Edits to an antibody Fv against ribosomal protein eL22

The target, large ribosomal subunit protein eL22 from Euplotidae: MPAKTMLKKKVKKTKTRTYKFVIDCQVTVEDNIISLDSFVKYLSENIKNEGKKNNFGDRISVTKEGYNAVVTVKGEFPKRYLKYLSKKYLKKQGIRDYIRVLASGKLGYQLRYFKVNAGDEEEDE

The starting Fv, numbered sequentially along each chain: VH: EVQLVQSGAEVKKPGESLRISCKGSGYSFRDNSFEWVRQMPGKGLEWMGDIYLDDSKTTYSPSFQGHVTISADKSISTAYLQWSSLKASDTAMYYCARRLFAAFAILAYWGQGTLVTVSS VL: DIVMTQTPLSLPVTPGEPASISCKSSQSLYSERRGFDYLTWYLQKPGQSPQLLIYWAELRDSGVPDRFSGSGSGTDFTLKISRVEAEDVGVYYCQNADPGSITFGQGTKLEIK

A model of the two together, with the target as the first chain:
């Protein structure tokens, strides 16, 4: 019975864990390249939960903390989805060619200036 | 595409007034400011000042403060550079330009220039 | 104000040969926080408006051939053309792109000889 109980407990813990994803926008916000309020609003309106936008309940919240956009999620959430949405936002703002979305730790991203010449470009996926 | 189209060449006499224009187009603008740059005959580039269309705030280079007036009409995306009384030393090419980003003075977009000739 | 000093002021070059232009600033143009230098290069071809070549010391603007390269940091910057072509004739300007203190170098006239 212990192994069965432990497996159940593991699954329940994974589903109830809270994850805090951080997108550091400091440089871009300080330089007025983006509005943090605009970016947080974009994430709030464009994150799909169970295939639907604006379907957060108490599972997902999008807030700002200092210069960070913070996505707090109960349960599983794909980190790369935030990278995708961040790139999409930058494209909508017309600045995708100038700003990279870089991984920053396990649960984070950072917006940085793009310092790579044409022909030397790397995939930023 | 971002474009800056300036008014045509001017031939003036000392003491006359003049206003030249720069019309911006292209909806990819992130920065709503216009920069003015003077180039005297055979000389280099000199930044004169700028104006933001949103609030009409102007900034002048110290060398040009009080010598020219920068203004704008937001409704037609047009900036102006004007003199109340021209001098022969105002003979130059005048460029308008726009920044790549508001935070940095990278002049990514340039008008074709307006030649102003002031002679007796 | 930050003084920008270019050398040489005149640069005769044989087509196909490399060219190098130096630009020195009276103060550092490096931003630790941003990770780049406020150094921009322009080309003004005969009878034309200036055009952006290089920004942030080393990034080529769209459409600029890769024979143009920028390097340097702090107070010392270099523009190099690996193989000069006839269309490269004109005056090259470096610029301090700090929005608080916009200044240009004197210009370097590149000529075919």
């Amino acid at each position: 019975m212990p192994a069965k109980t432990m497996l159940k407990k593991k699954v329940k813990k994974t589903k109830t864990r809270t994850y805090k994803f951080v997108i550091d926008c400091q440089v871009t916000v300080e330089d007025n390249i983006i509005s943090l309020d605009s970016f947080v609003k974009y994430l709030s309106e464009n994150i799909k939960n169970e295939g639907k936008k604006n379907n957060f309940g108490d599972r997902i919240s999008v807030t700002k903390e200092g210069y960070n956009a913070v996505v707090t999620v109960k349960g599983e959430f794909p980190k790369r989805y935030l990278k995708y949405l961040s790139k999409k936002y930058l494209k909508k703002q017309g600045i995708r060619d100038y700003i990279r979305v870089l991984a920053s730790g396990k649960l984070g991203y950072q917006l940085r200036y793009f310092k790579v010449n044409a022909g030397d470009e790397e995939e930023d996926e | 595409e971002v474009q800056l189209v300036q008014s045509g060449a001017e031939v003036k006499k000392p003491g006359e007034s003049l206003r030249i224009s720069c019309k911006g187009s292209g909806y990819s603008f992130r920065d709503n400011s216009f920069e003015w740059v003077r180039q005297m005959p055979g000389k280099g580039l000199e930044w004169m000042g700028d104006i933001y269309l949103d609030d009409s705030k102007t900034t002048y280079s110290p060398s040009f403060q009080g010598h020219v007036t920068i203004s704008a009409d937001k409704s037609i995306s047009t900036a102006y550079l004007q003199w109340s009384s021209l001098k022969a030393s105002d003979t130059a090419m005048y460029y308008c330009a726009r920044r790549l980003f508001a935070a940095f003075a990278i002049l990514a977009y340039w008008g074709q220039g307006t030649l102003v000739t002031v002679s007796s | 104000d930050i003084v920008m000093t270019q050398t040489p002021l005149s640069l005769p070059v044989t087509p196909g040969e490399p060219a190098s232009i130096s630009c020195k600033s009276s103060q550092s143009l490096y931003s630790e926080r941003r990770g780049f230098d406020y150094l921009t290069w322009y080309l003004q071809k005969p009878g034309q408006s200036p055009q952006l070549l290089i920004y942030w010391a080393e990034l080529r603007d769209s459409g600029v051939p890769d024979r143009f390269s920028g390097s340097g940091s702090g107070t010392d910057f270099t523009l190099k053309i690996s193989r000069v072509e006839a269309e490269d004739v004109g005056v090259y300007y470096c610029q301090n792109a700090d929005p608080g203190s916009i200044t240009f170098g004197q210009g370097t006239k590149l000529e075919i000889k």

All structures and effects on binding were predicted by computer, not measured.

Trial 1. Changing light-chain arginine 34 to phenylalanine scored far below the starting design, which remained the template (the best design so far). In CDR-L1, Arg34 had formed a salt bridge with target Asp31 and rested against target Tyr113. The variant could not be docked reliably, plausibly because an uncharged ring cannot pair with the aspartate.

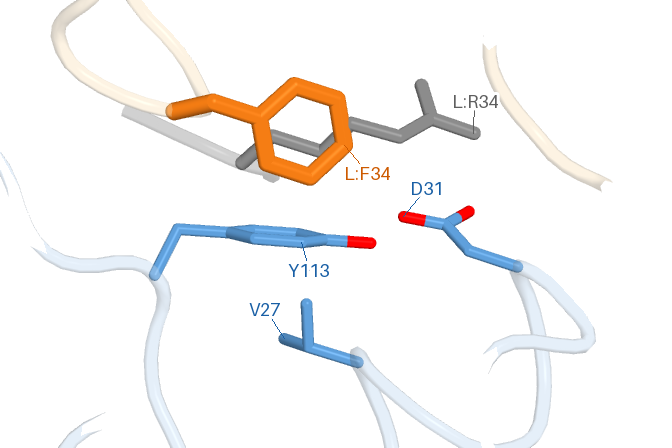
Light-chain arginine 34 to phenylalanine beside target Val27, Asp31 and Tyr113, with the old side chain gray, the new one orange and the target blue. In every panel, a dashed line is a polar contact in that particular model; the discussion ignores those that don't recur across predictions.

Trial 2. Heavy-chain leucine 100 to arginine and phenylalanine 101 to valine, with light-chain phenylalanine 36 to leucine and tyrosine 55 to asparagine, came out far behind in the prediction. Heavy-chain Leu100 and Phe101, in CDR-H3, had covered target Tyr98, with Phe101 also reaching Ile33. Light-chain Phe36 had lain against target Tyr113 and Lys115, while framework Tyr55 grazed Tyr98. No dependable pose emerged, and no single edit could be blamed.

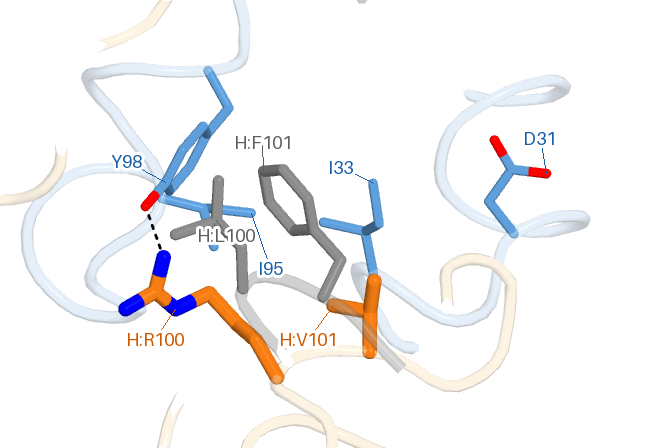
Heavy-chain leucine 100 to arginine and phenylalanine 101 to valine, with target Ile33, Ile95 and Tyr98.

Trial 3. Heavy-chain arginine 30 to phenylalanine and alanine 103 to methionine, plus light-chain glycine 35 and phenylalanine 36 each to serine, were strongly disfavored by the calculation. Heavy-chain Arg30, in CDR-H1, had touched target Ile33 and Ile95 and hydrogen-bonded to the Ile33 backbone; Ala103 had met target Asp31. Both light-chain residues had contacted target Lys115. The variant's placement was uncertain, leaving the cause unresolved.

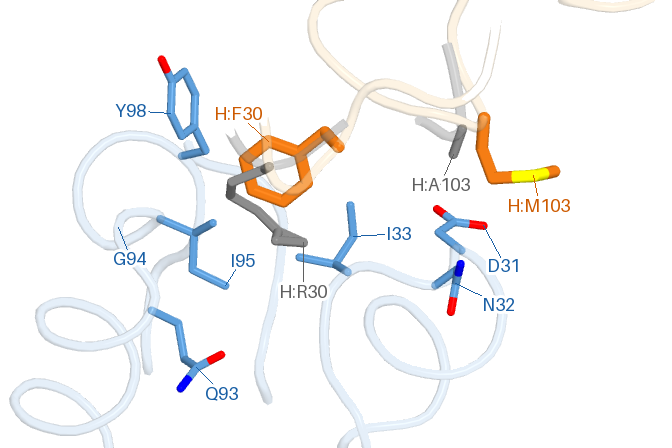
Heavy-chain arginine 30 to phenylalanine and alanine 103 to methionine, with target Asp31, Ile33 and Ile95.

Trial 4. Light-chain arginine 34 to glutamine scored below the template. Glutamine can hydrogen-bond but lacks the charge for a salt bridge with target Asp31, which may explain the drop, although its contacts could not be modelled reliably.

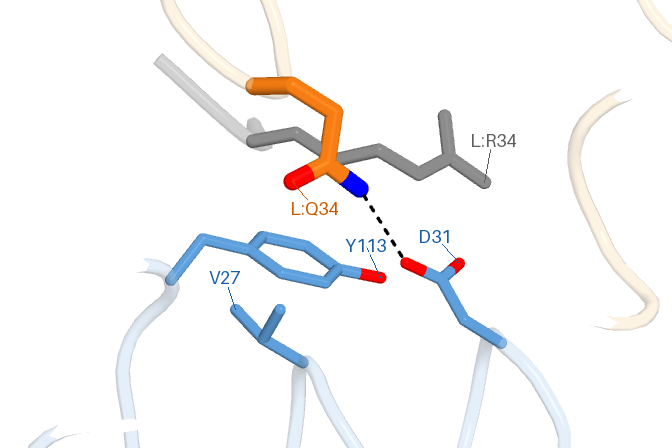
Light-chain arginine 34 to glutamine, with target Val27, Asp31 and Tyr113.

Trial 5. Light-chain arginine 34 to serine was predicted to be damaging, again without a trustworthy pose. Short, neutral serine presumably replaced neither the charge facing target Asp31 nor the long side chain against Tyr113.

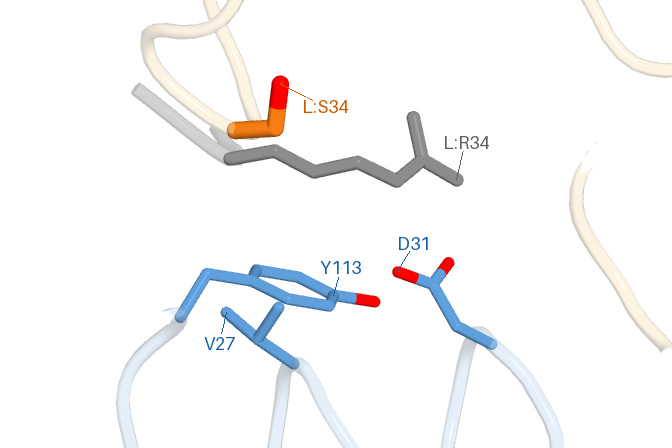
Light-chain arginine 34 to serine, overlaid on the template's pose, with target Asp31 and Tyr113.

Trial 6. Heavy-chain phenylalanine 101 to tyrosine came out far behind in the prediction. Phe101 had nestled against target Ile33 and Tyr98. An added hydroxyl may be crowded or lack a partner in that hydrophobic patch, but the pose was too uncertain to tell.

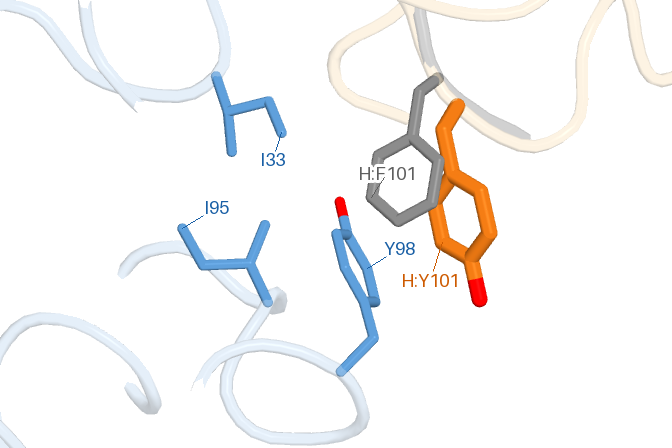
Heavy-chain phenylalanine 101 to tyrosine, with target Ile33, Ile95 and Tyr98.

Trial 7. Light-chain glycine 35 to aspartate was strongly favored by the calculation and entered the template. This CDR-L1 glycine had offered target Lys115 only a backbone hydrogen bond. Asp35 lay against the lysine and formed a salt bridge, the likely source of the gain. Light-chain Phe36 left Lys115, while heavy-chain Phe101 reached target Ile95 and light-chain Arg33 and Leu59 reached target Arg112 and Phe114, respectively.

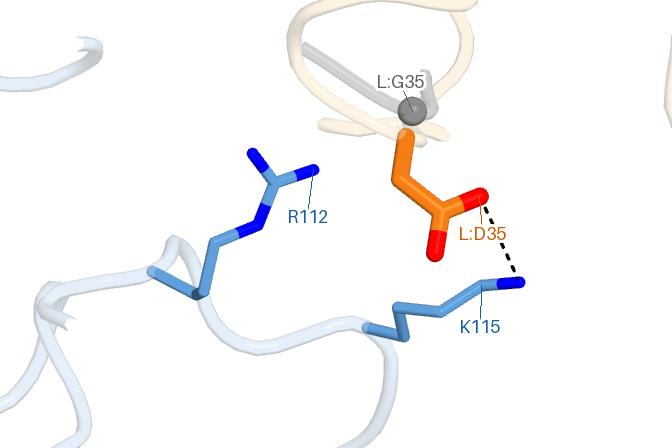
Light-chain glycine 35 to aspartate, with target Arg112 and Lys115.

Trial 8. Light-chain arginine 33 to aspartate scored below the template. The backbone of this CDR-L1 residue kept its hydrogen bond to target Arg112, but the salt bridges to Glu30 and Asp31 disappeared. The reversed charge probably turned attraction to that acidic helix into repulsion.

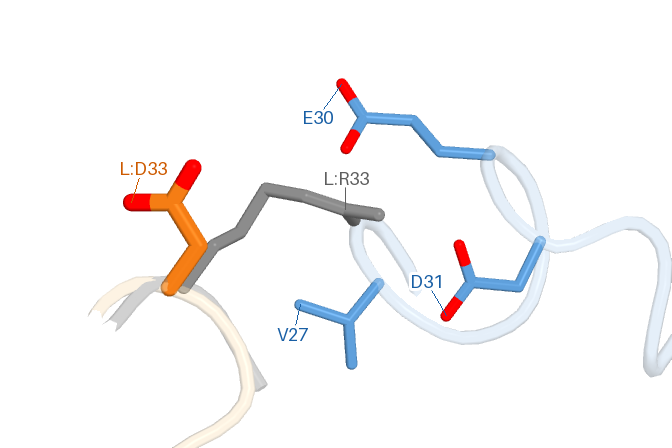
Light-chain arginine 33 to aspartate, with target Val27, Glu30 and Asp31.

Trial 9. Light-chain leucine 59 to asparagine came out ahead in the prediction and was carried forward. In CDR-L2, Leu59 had lain along the target loop from Phe114 to Asn117. Asn59 kept the Val116 contact and hydrogen-bonded to the Phe114 backbone, suggesting that an amide suited this stretch of main chain. Light-chain Arg60 lost target Asn117, and heavy-chain Arg30 gained a hydrogen bond to the target Gly94 backbone.

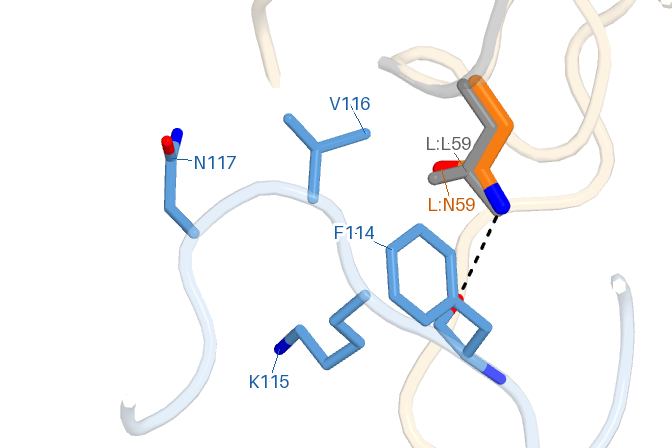
Light-chain leucine 59 to asparagine, with target Phe114, Lys115, Val116 and Asn117.

Trial 10. Heavy-chain leucine 100 to tyrosine, with light-chain arginine 33 to isoleucine, phenylalanine 36 to lysine and tyrosine 55 to leucine, was predicted to be very damaging. The edits removed the charge facing target Glu30 and Asp31 and replaced side chains touching target Tyr98 and Tyr113. Any could have contributed, and no reliable pose was found.

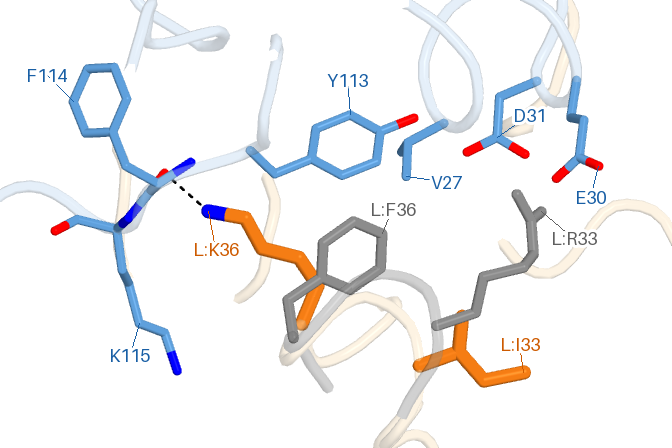
Light-chain arginine 33 to isoleucine and phenylalanine 36 to lysine, with target Glu30, Asp31, Tyr113 and Lys115.

Trial 11. Light-chain arginine 34 to tyrosine scored far below the template. Tyr34 touched target Val27, Asp31 and Tyr113 and hydrogen-bonded to Asp31, but the salt bridge was gone. Contacts shifted elsewhere too, with heavy-chain Phe101 trading target Ile95 for Tyr113. All four replacements at light-chain position 34 were neutral and scored lower, pointing to a need for charge; the two aromatics fared worst, perhaps through added bulk.

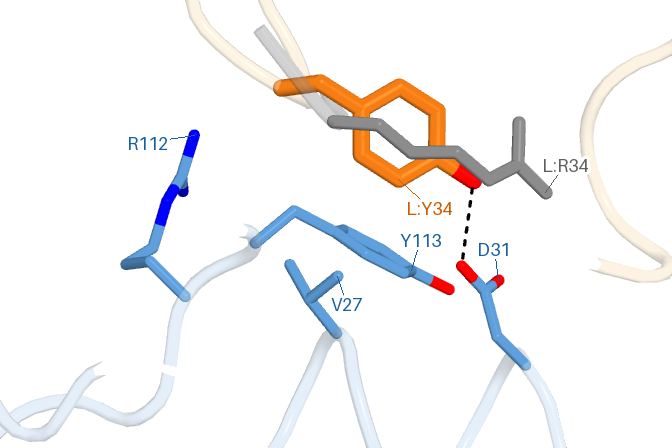
Light-chain arginine 34 to tyrosine, with target Val27, Asp31, Arg112 and Tyr113.

Trial 12. Heavy-chain phenylalanine 29 to leucine, arginine 30 to asparagine and alanine 103 to valine, with light-chain tyrosine 38 to leucine, were predicted to be advantageous and joined the template. In heavy-chain CDR-H1, Leu29 settled against target Gly94 and Ile95, where Phe29 had made no lasting contact, while Asn30 gave up the arginine's hold on them. Heavy-chain Val103 still touched target Asp31, and neither residue at light-chain position 38 engaged the target steadily. Light-chain Arg33 gained a hydrogen bond to the target Val27 backbone. The new hydrophobic packing may have helped, but no edit was tested alone.

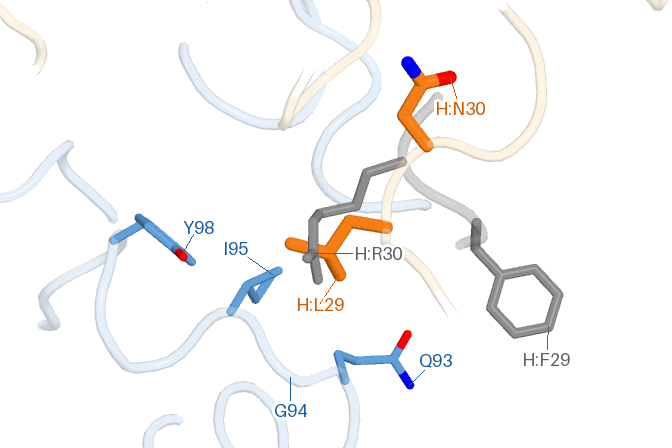
Heavy-chain phenylalanine 29 to leucine and arginine 30 to asparagine near target Gly94 and Ile95, with the earlier binder overlaid on the variant's pose.

Trial 13. Light-chain aspartate 35 to isoleucine was heavily disfavored by the calculation and could not be placed reliably. Isoleucine cannot form the salt bridge that Asp35 had made with target Lys115, which supported the charge-pairing explanation of trial 7.

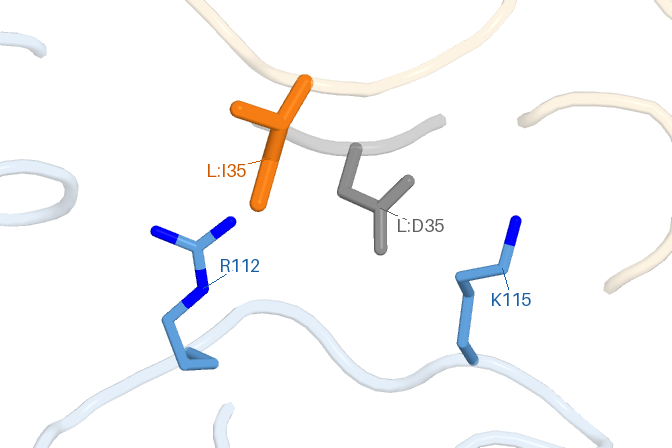
Light-chain aspartate 35 to isoleucine, overlaid on the template's pose, with target Arg112 and Lys115.

Trial 14. Light-chain phenylalanine 36 to valine was predicted to be tolerated, scoring about level with the template, which kept Phe36. The ring had rested on target Tyr113, whereas valine only brushed Tyr113 and Lys115. That packing apparently mattered little here.

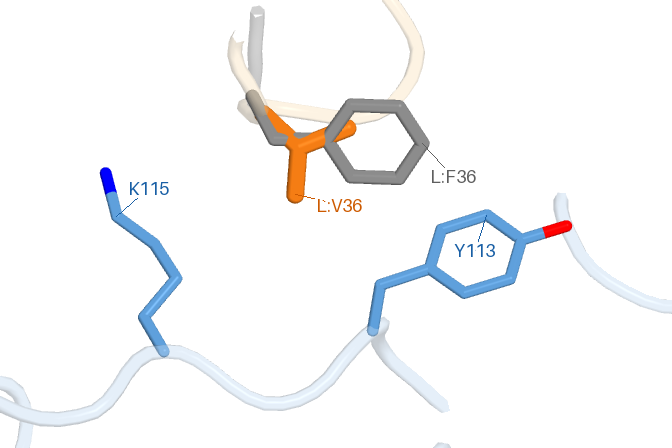
Light-chain phenylalanine 36 to valine, with target Tyr113 and Lys115.

Trial 15. Light-chain tyrosine 55 to glutamate came out far behind in the prediction. Glu55 still touched target Tyr98, but light-chain Asp35 lost its packing and backbone hydrogen bond with target Lys115. The contacts did not fully explain the drop; exchanging a ring for a negative charge near target Asp97 may have contributed.

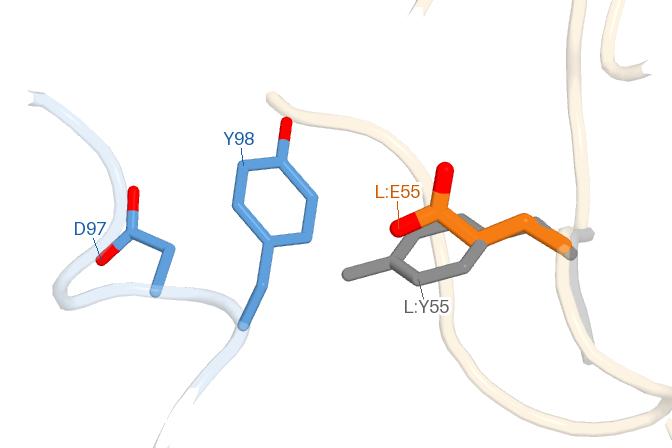
Light-chain tyrosine 55 to glutamate, with target Asp97 and Tyr98.

Trial 16. Heavy-chain phenylalanine 104 to alanine scored far below the template. This CDR-H3 ring had pressed against target Tyr113, and alanine made no lasting contact. Light-chain Asp35 also lost its packing with target Lys115, and Asn59 its hydrogen bond to Phe114, suggesting that the ring helped seat the wider interface.

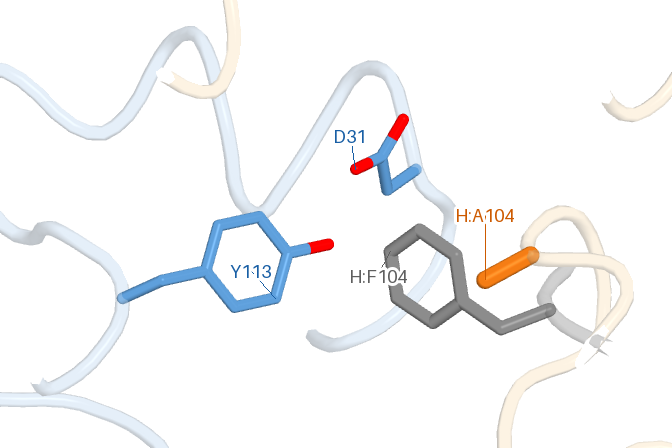
Heavy-chain phenylalanine 104 to alanine, with target Asp31 and Tyr113.

The best design came from trial 12 and also carried the edits of trials 7 and 9. It scored far above the start, with a confidently predicted interface.

Its sequence: VH: EVQLVQSGAEVKKPGESLRISCKGSGYSLNDNSFEWVRQMPGKGLEWMGDIYLDDSKTTYSPSFQGHVTISADKSISTAYLQWSSLKASDTAMYYCARRLFAVFAILAYWGQGTLVTVSS VL: DIVMTQTPLSLPVTPGEPASISCKSSQSLYSERRDFDLLTWYLQKPGQSPQLLIYWAENRDSGVPDRFSGSGSGTDFTLKISRVEAEDVGVYYCQNADPGSITFGQGTKLEIK

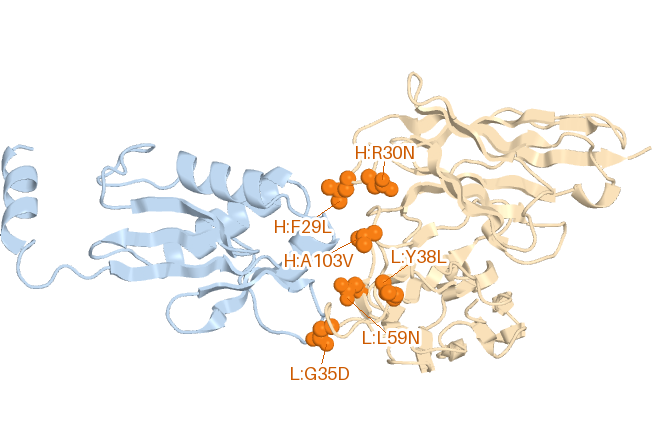
The final complex, with the target pale blue, the binder pale orange and side chains that differ from the start as orange spheres.

The predictions favored matched charges on CDR-L1: light-chain Arg33 and Arg34 facing target Glu30 and Asp31, and light-chain Asp35 facing target Lys115. They also favored aromatic side chains at heavy-chain Phe101 against target Ile33, Ile95 and Tyr98, heavy-chain Phe104 against target Tyr113, and light-chain Tyr55 against target Tyr98. Light-chain position 59 did better with an amide that could hydrogen-bond to the target Phe114 backbone. Heavy-chain Leu29, beside target Gly94 and Ile95, was supported only as part of a group, while light-chain position 36 tolerated a smaller hydrophobic residue. The calculation disfavored removing or reversing the CDR-L1 charges, adding a hydroxyl to heavy-chain Phe101, trimming heavy-chain Phe104 to alanine, and placing glutamate at light-chain position 55.